Target, the bacterial cold shock-like protein CspA: MNDQNADRCLGTVKWFNDGKGFGFITSDTGGEDLFAHFSAIQSNGFKSLAEGDRVSFNIVDGPKGKQASNIQKVN

Starting antibody Fv, with heavy (HC) and light (LC) chains each numbered sequentially: VH: QVQLVQSGAEVKKPGASVKVSCKASGYTSGDYIFHWVRQAPGQGLEWMGRIIPKYGVTKYAPRLQDRVTMTRDTSTSTVYMELSSLRSEDTAVYYCARDSLLEDDENYWGQGTTVTVSS VL: DVVMTQSPLSLPVTLGQPASISCKSSQSLDHGYGIILLNWFQQRPGQSPRRLIYEMSNRDSGVPDRFSGSGSGTDFTLKISRVEAEDVGVYYCMQQQRDPNTFGQGTRLEIK

The predicted pose of the binder on its target:
């Protein structure tokens, strides 16, 4: 919420694993794939993504580089 | 210190079901995942599936998904694995194991439960 | 399913000598951020499995530094720099990159 440092981006989930709680998103604007931690997913209940899901997100700095925040599924 | 204590050995006939419990003792907080893994005599390890007890979310190995059900009782810190329509090839030691969902720095295994399926 | 293939399946080793176990996956386990969800487990005779290595190269707490993991892509290795008597057992690699999670067939390490 308070980490909105960039415009919203669109992208596609490249890979996500429920058992590890993380995955990667490919942004529509290109560049390196973005780390997606399960805690950044905006969802009620269990937070998960599936390969191929369309998502909106912000890009923020994380401990290991750029990552996605405030991730919402779009259809 | 977390310990995983499983229910005792079972002897079953073909066609029956078995339900194995795994109780986590000690302090538990945060998001955890429990795996079930089995090992037939003299054989390697086979992943059966996982449950995330906080949410009741499951994922099963495709080979077993028609016959396996994993459940939990969060009030007793216990997870369960039930395997139906038992066959002789289901004879194995069944293990539960706990991982952290967010951090992979702790991994605990139960003592194993021997299930023998014989006519 | 991702197939994990270990070699050798049987590994007799002289005490104090190094040991090396190979694990190959049928699909690349590289994704991004350099995170590779490849684990190594040890199962001593009569005991439950114990995780030694997670995310390819990280030792679990309490695991001796004579154990190390390395690799990339589809090729991974567990090394024991000096084998001790307590290292007898079966070693498994396991991938968590894709469901179902899968183990290698195991490598039996014995003292000769």
């Amino acid at each position: 919420m308070n980490d909105q440092n960039a415009d919203r981006c669109l992208g596609t989930v490249k890979w996500f694993n429920d058992g590890k709680g993380f995955g990667f998103i490919t942004s529509d604007t290109g560049g390196e794939d973005l780390f997606a931690h399960f805690s950044a997913i905006q969802s009620n209940g269990f937070k998960s993504l599936a390969e191929g899901d369309r998502v909106s997100f912000n890009i923020v700095d994380g401990p290991k580089g750029k990552q996605a925040s405030n991730i919402q599924k779009v259809n | 210190q977390v310990q995983l204590v499983q229910s005792g050995a079972e002897v079953k006939k073909p066609g029956a079901s078995v339900k194995v419990s795994c109780k986590a003792s000690g302090y538990t907080s945060g998001d955890y995942i429990f795996h079930w893994v089995r090992q037939a005599p003299g054989q390697g390890l086979e992943w059966m599936g996982r449950i995330i007890p906080k949410y009741g979310v499951t994922k099963y190995a495709p080979r077993l998904q028609d016959r396996v059900t994993m459940t939990r009782d969060t009030s007793t810190s216990t997870v369960y694995m039930e395997l139906s329509s038992l066959r002789s090839e289901d004879t194995a030691v069944y293990y539960c194991a706990r991982d952290s969902l967010l951090e992979d720095d702790e991994n605990y295994w139960g003592q194993g439960t021997t299930v023998t399926v014989s006519s | 399913d991702v197939v994990m293939t270990q070699s050798p399946l049987s590994l007799p080793v002289t005490l104090g000598q190094p040991a090396s176990i190979s694990c190959k996956s049928s699909q690349s386990l590289d994704h991004g951020y350099g995170i590779i969800l490849l684990n190594w487990f040890q199962q001593r005779p009569g005991q439950s499995p114990r995780r030694l290595i997670y995310e390819m190269s990280n030792r679990d707490s309490g695991v001796p530094d004579r154990f190390s993991g390395s690799g990339s892509g589809t090729d991974f290795t567990l090394k024991i720099s000096r084998v001790e008597a307590e290292d007898v057992g079966v070693y498994y690699c396991m991938q968590q990159q894709r469901d179902p999670n899968t183990f290698g067939q195991g490598t039996r390490l014995e003292i000769k």

All structures and effects on binding described here were computed rather than measured.

## Mutant 1

The first mutant had lysine in place of HC Ile52, leucine in place of HC Tyr55 and glutamine in place of HC Leu101. The original residues touched CspA Phe46, the Gly45–Phe46 pair and Phe38, respectively. The combination was predicted to be neutral, so the starting Fv remained the parent sequence. HC Lys52 kept its packing and hydrogen-bonded to the CspA Asp18 backbone, perhaps offsetting the other two residues, which only grazed the target.

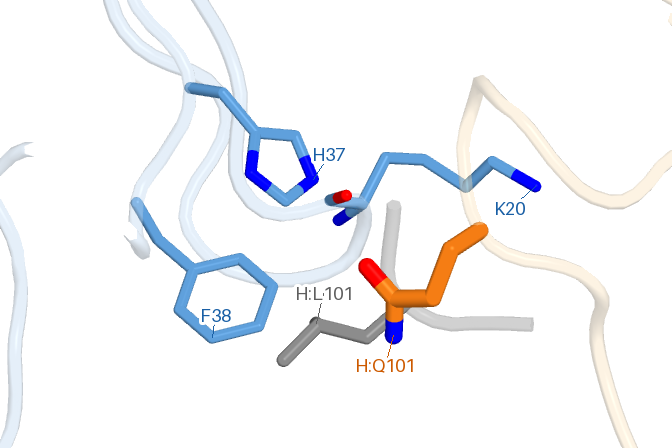
Glutamine (orange) in place of HC Leu101 (gray, overlaid), with CspA Lys20, His37 and Phe38 (blue). In every panel, a dashed line is a polar contact in that particular model; the text counts only contacts that most of the models share.

## Mutant 2

Phenylalanine stood in place of both HC Leu101, which touched CspA Phe38, and LC Leu37, which touched CspA Trp15, Lys20 and Phe22. The swaps were predicted to be tolerated but were not kept. HC Phe101 also covered CspA Gly19 through Gly21, whereas LC Phe37 and LC Gln97 lost packing against Trp15, so gains and losses may have balanced.

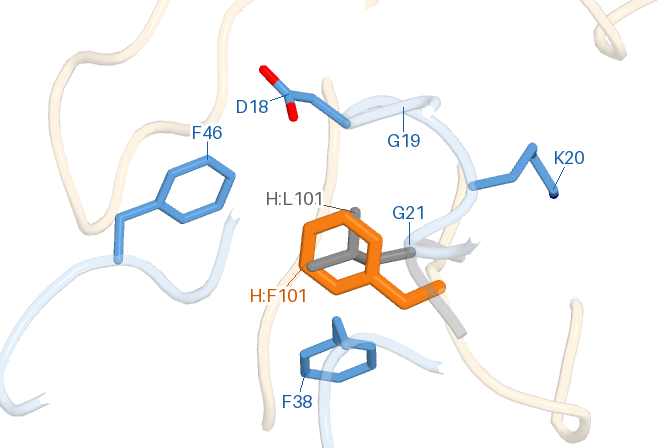
Phenylalanine in place of HC Leu101, with CspA Gly19, Lys20, Gly21 and Phe38.

## Mutant 3

Tryptophan in place of HC Asp104, a salt-bridge partner of CspA Lys20, accompanied phenylalanine in place of both LC His31 and LC Tyr33, which together covered CspA Trp15, Phe24 and Phe35. The predicted effect was negligible, and the parent sequence stood. HC Trp104 hydrogen-bonded to the Lys20 backbone and lay against CspA Phe22 and Lys64. The phenylalanines reached only Trp15 and Phe24, possibly canceling any gain.

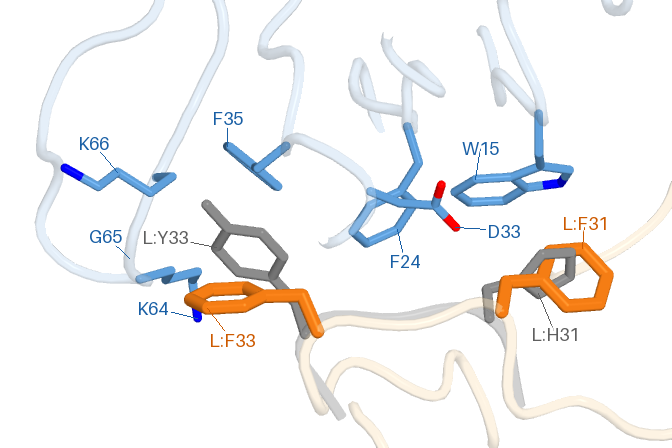
Phenylalanine in place of LC His31 and Tyr33, with CspA Trp15, Phe24 and Phe35.

## Mutant 4

Over the same aromatic patch, this mutant carried alanine in place of LC His31 and threonine in place of LC Tyr33. The calculation neither favored nor disfavored the pair, which was dropped. Alanine still met CspA Trp15, while threonine and now LC Ile35 met CspA Phe24, suggesting that neither original ring was essential.

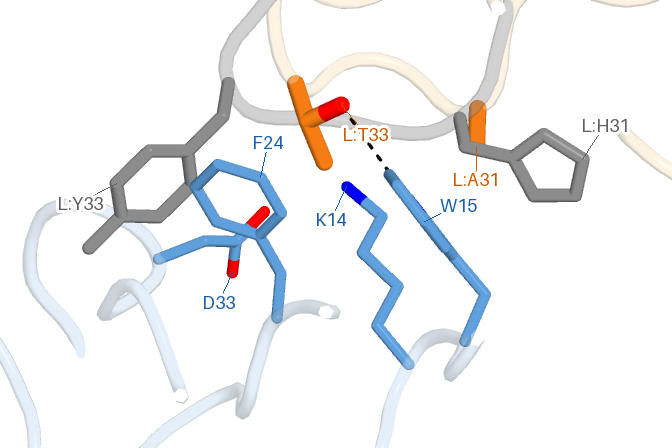
Alanine in place of LC His31 and threonine in place of LC Tyr33, with CspA Trp15 and Phe24.

## Mutant 5

Methionine in place of LC Tyr33, which touched CspA Phe24 and Phe35, came with glutamate in place of LC Leu37, which touched CspA Trp15, Lys20 and Phe22. Predicted to be neutral, these swaps were set aside. Methionine contacted CspA Lys14, Phe24 and Asp33, and glutamate formed a salt bridge with Lys20 but left Trp15. Other losses, including the backbone hydrogen bond between LC Gln97 and CspA Asn17, may have offset the new bridge.

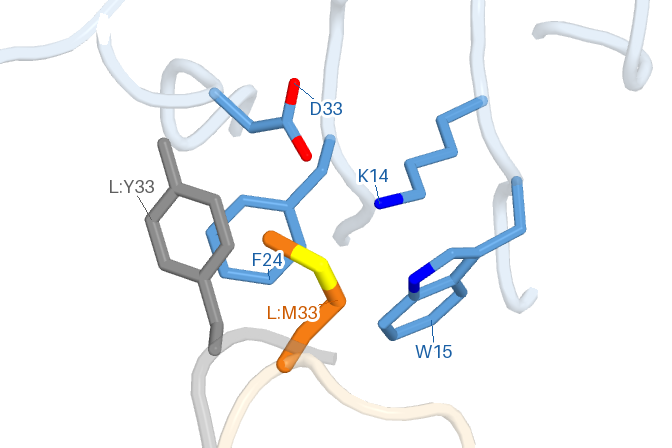
Methionine in place of LC Tyr33, with CspA Lys14, Phe24 and Asp33.

## Mutant 6

Alanine in place of LC Tyr33 removed the ring lying against CspA Phe24 and Phe35. This single swap was predicted to be tolerated, leaving the parent sequence unchanged. Alanine retained only the Phe24 contact, so the ring apparently contributed little overall.

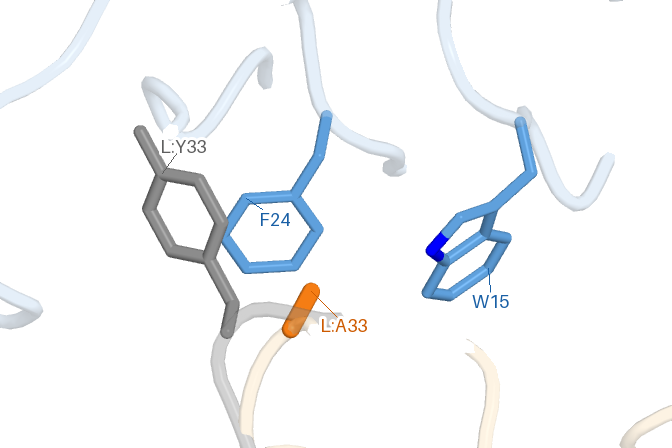
Alanine in place of LC Tyr33, with CspA Trp15 and Phe24.

## Mutant 7

This mutant combined glutamate in place of HC Asp104, methionine in place of LC Gly32 and tyrosine in place of LC Gln96. The aspartate had paired with CspA Lys20, the glycine had skimmed CspA Phe24, and the glutamine had touched Lys20 and made a backbone hydrogen bond with CspA Asn17. The set was predicted to be deleterious and was discarded. The complex could not be modeled reliably, so no contact or single swap could be blamed.

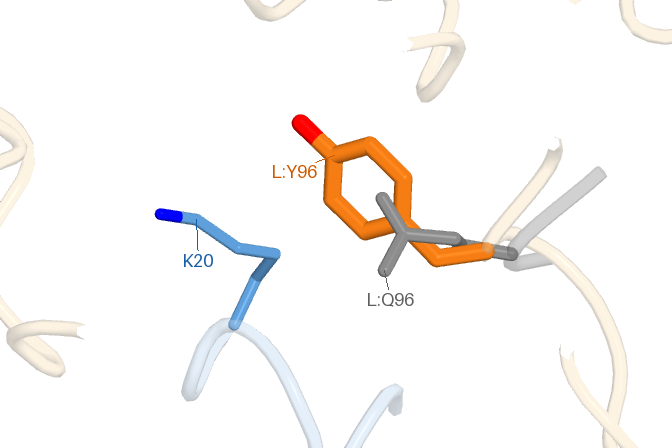
Tyrosine in place of LC Gln96, with CspA Lys20.

## Mutant 8

Glutamine was put in place of LC Tyr33, the neighbor of CspA Phe24 and Phe35. With no clear predicted effect, it was not retained. It kept the Phe24 contact and hydrogen-bonded to CspA Trp15 and Asp33. The site thus seemed to accept polar groups, although LC His31 and Gln97 lost some packing.

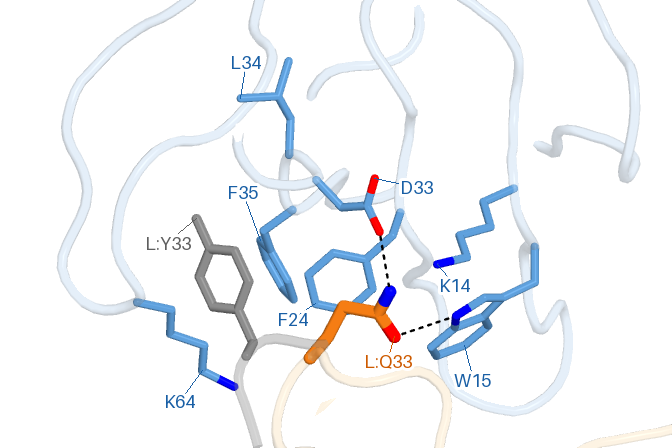
Glutamine in place of LC Tyr33, with CspA Trp15, Phe24 and Asp33.

## Mutant 9

Threonine in place of HC Ile33, which rested on CspA Gly19, was paired with aspartate in place of LC Tyr33, which rested on CspA Phe24 and Phe35. The pair was predicted to be beneficial and entered the parent sequence. Threonine hydrogen-bonded to the Gly19 backbone. Aspartate formed a salt bridge with CspA Lys14, hydrogen-bonded to CspA Trp15 and packed against Trp15 and Phe24, while LC His31 gained a backbone hydrogen bond with Lys14. These polar contacts probably outweighed repulsion from nearby CspA Asp33, though neither swap was tested alone.

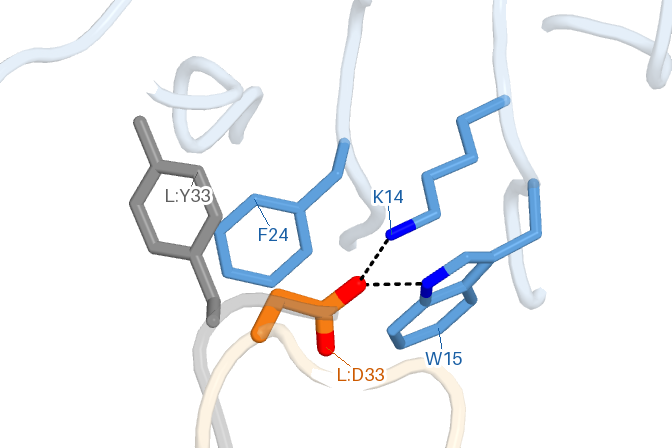
Aspartate in place of LC Tyr33, with CspA Lys14, Trp15 and Phe24.

## Mutant 10

Glutamate was tested alone in place of HC Asp104, which by now had no consistent target contact. The swap was predicted to be neutral and was not kept. The longer side chain formed a salt bridge with CspA Lys64, but such pairs may barely repay the cost of displacing water.

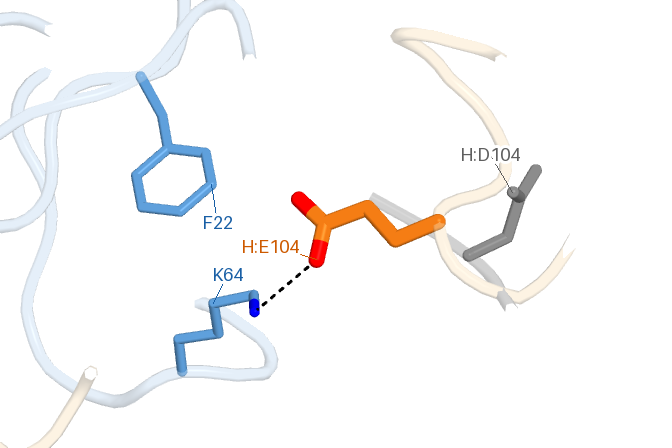
Glutamate in place of HC Asp104, with CspA Phe22 and Lys64.

## Mutant 11

Leucine stood in place of HC Asp31, which touched CspA Phe38, and glutamate in place of HC Asp99, which scarcely reached CspA Lys20. Together they were predicted to be tolerated, and the parent sequence stood. Leucine kept the Phe38 contact and glutamate bridged to Lys20, again suggesting that an added charge pair was insufficient.

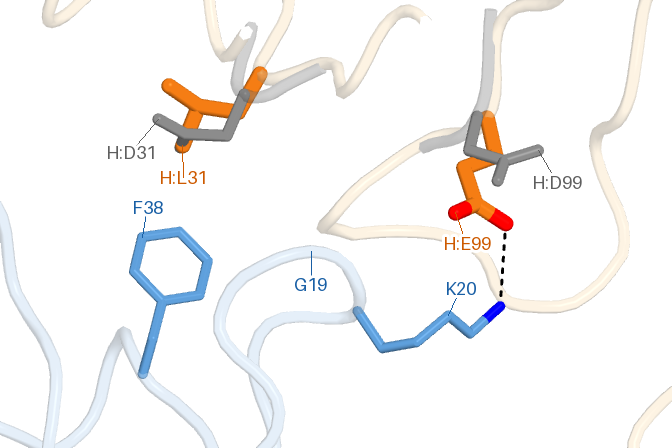
Leucine in place of HC Asp31 and glutamate in place of HC Asp99, with CspA Lys20 and Phe38.

## Mutant 12

Glutamate in place of LC Asp33 lengthened the acid engaging CspA Lys14, Trp15 and Phe24. The calculation favored neither residue, so aspartate stayed. The salt bridge, hydrogen bond and proximity to CspA Asp33 all persisted, implying that either length could position the carboxylate.

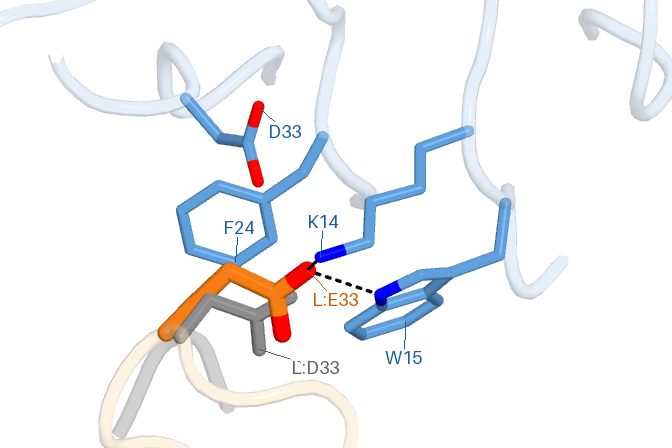
Glutamate in place of LC Asp33, with CspA Lys14, Trp15, Phe24 and Asp33.

## Mutant 13

This mutant had glutamate in place of both HC Asp104 and LC Gln96, and tyrosine in place of LC His31. The aspartate had lacked a stable partner, while the glutamine and histidine had made backbone hydrogen bonds with CspA Asn17 and Lys14, respectively, the histidine also touching CspA Trp15. The predicted effect was positive, and all three swaps were carried forward. Those contacts survived, and salt bridges joined HC Glu104 to CspA Lys64, LC Glu96 to CspA Lys20 and HC Arg50 to CspA Asp18. Because HC Glu104 alone had been neutral, the gain likely required at least one LC swap.

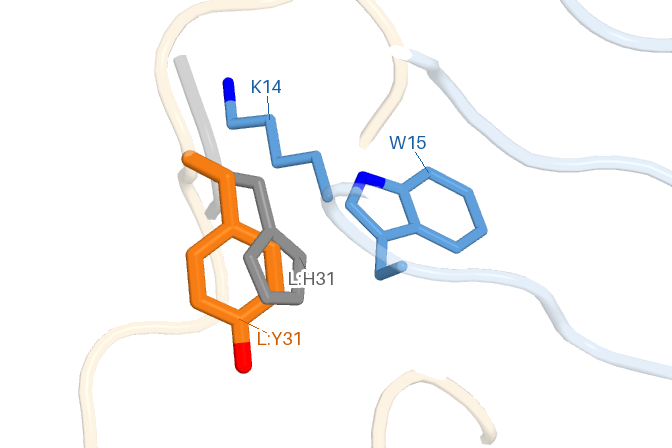
Tyrosine in place of LC His31, with CspA Lys14 and Trp15.

## Mutant 14

Arginine in place of HC Glu104, the partner of CspA Lys64, came with serine in place of LC Gly32, which brushed CspA Lys14. The mutant was disfavored by the calculation and dropped. Arginine lay against CspA Phe22 but brought positive charge near Lys64. Serine touched CspA Phe24 and hydrogen-bonded to CspA Trp15, while LC Asp33 lost its bonds to Lys14 and Trp15. Either the repulsion or this rearrangement could have been responsible.

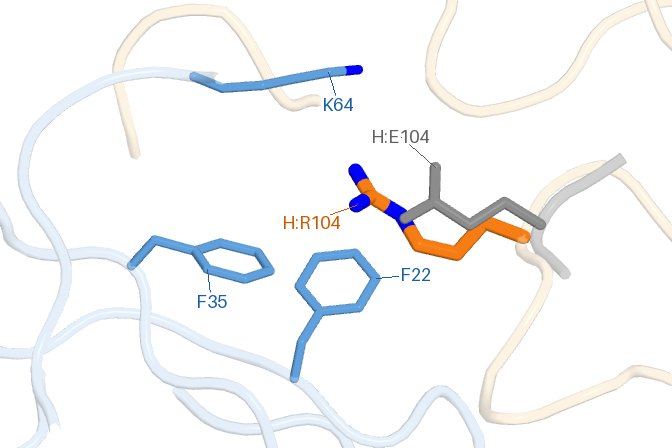
Arginine in place of HC Glu104, with CspA Phe22, Phe35 and Lys64.

## Mutant 15

Asparagine was put in place of HC Ile52, which lay against CspA Phe46. The swap was predicted to be advantageous and joined the parent sequence. Asparagine touched the same ring without any new hydrogen bond to the target, so the contacts did not explain the gain.

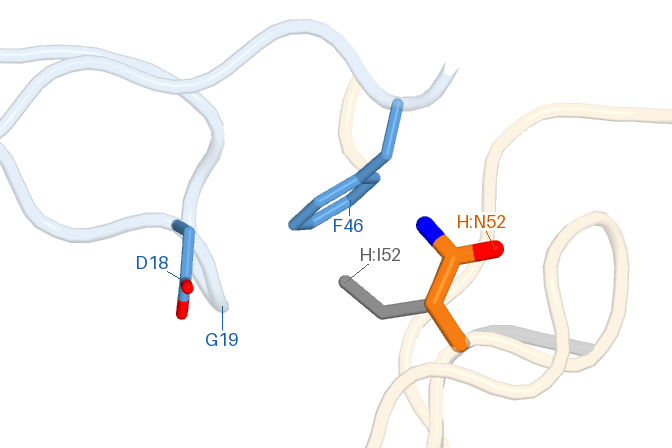
Asparagine in place of HC Ile52, with CspA Asp18, Gly19 and Phe46.

## Mutant 16

Tyrosine in place of HC Asn52 again altered this neighbor of CspA Phe46. The predicted effect was negative, and asparagine remained. Tyrosine also touched Phe46; its bulk may have fitted less well, although the contacts showed no cause.

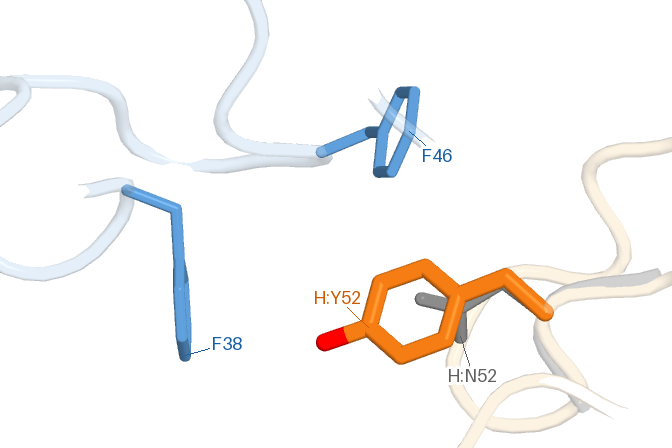
Tyrosine in place of HC Asn52, with CspA Phe38 and Phe46.

## Mutant 17

Isoleucine in place of HC Thr33, which hydrogen-bonded to CspA Gly19, accompanied phenylalanine in place of HC Tyr55 and lysine in place of HC Val57, both neighbors of CspA Phe46. The combination was predicted to be damaging and was rejected. Each position kept its packing, but the hydrogen bond disappeared, HC Asn52 left Phe46 and HC Leu101 left CspA Gly21. These losses plausibly contributed, although no swap was isolated.

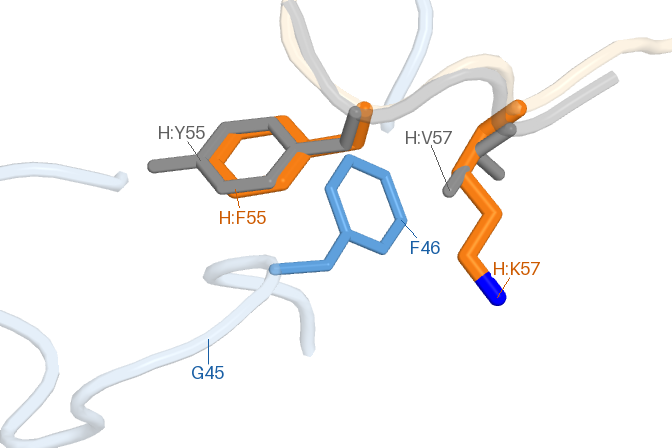
Phenylalanine in place of HC Tyr55 and lysine in place of HC Val57, with CspA Gly45 and Phe46.

## Final design and target preferences

Mutant 15 was the best design, with far better predicted binding than the starting Fv. It carried HC Thr33, Asn52 and Glu104, and LC Tyr31, Asp33 and Glu96.

Final sequence: VH: QVQLVQSGAEVKKPGASVKVSCKASGYTSGDYTFHWVRQAPGQGLEWMGRINPKYGVTKYAPRLQDRVTMTRDTSTSTVYMELSSLRSEDTAVYYCARDSLLEEDENYWGQGTTVTVSS VL: DVVMTQSPLSLPVTLGQPASISCKSSQSLDYGDGIILLNWFQQRPGQSPRRLIYEMSNRDSGVPDRFSGSGSGTDFTLKISRVEAEDVGVYYCMQEQRDPNTFGQGTRLEIK

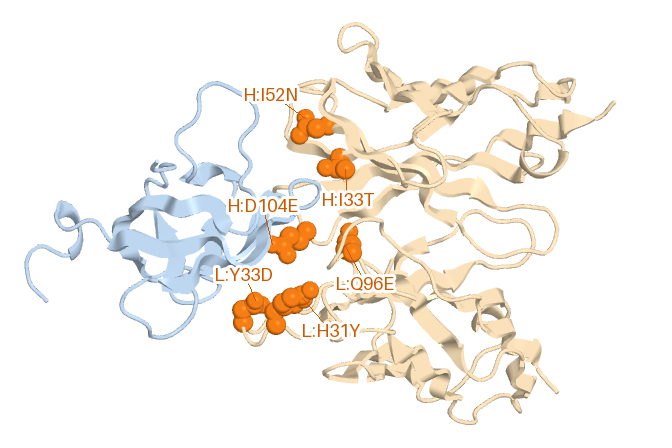
The final complex, with CspA in pale blue, the Fv in pale orange and side chains differing from the start as orange spheres.

The predictions favored a binder that covered the target's aromatic residues and matched the surrounding charges. LC Tyr31, Ile35 and Leu37 together covered CspA Trp15, Phe22, Phe24 and Phe35. HC Asp31, Leu101 and Leu102 met CspA Phe38, while HC Asn52, Tyr55 and Val57 met CspA Phe46. Asparagine at HC 52 was the only swap favored on its own.

In combination, the predictions favored a small hydrogen-bonding side chain at HC 33, facing the CspA Gly19 backbone, and acids at LC 33, LC 96 and HC 104, facing CspA Lys14, Lys20 and Lys64, respectively. Extra salt bridges or aromatic rings did not reliably help. The predictions argued against tyrosine at HC 52 and, less certainly because the swaps were grouped, against positive charge at HC 104, replacing LC Gly32, tyrosine at LC 96 and losing the HC Thr33 hydroxyl.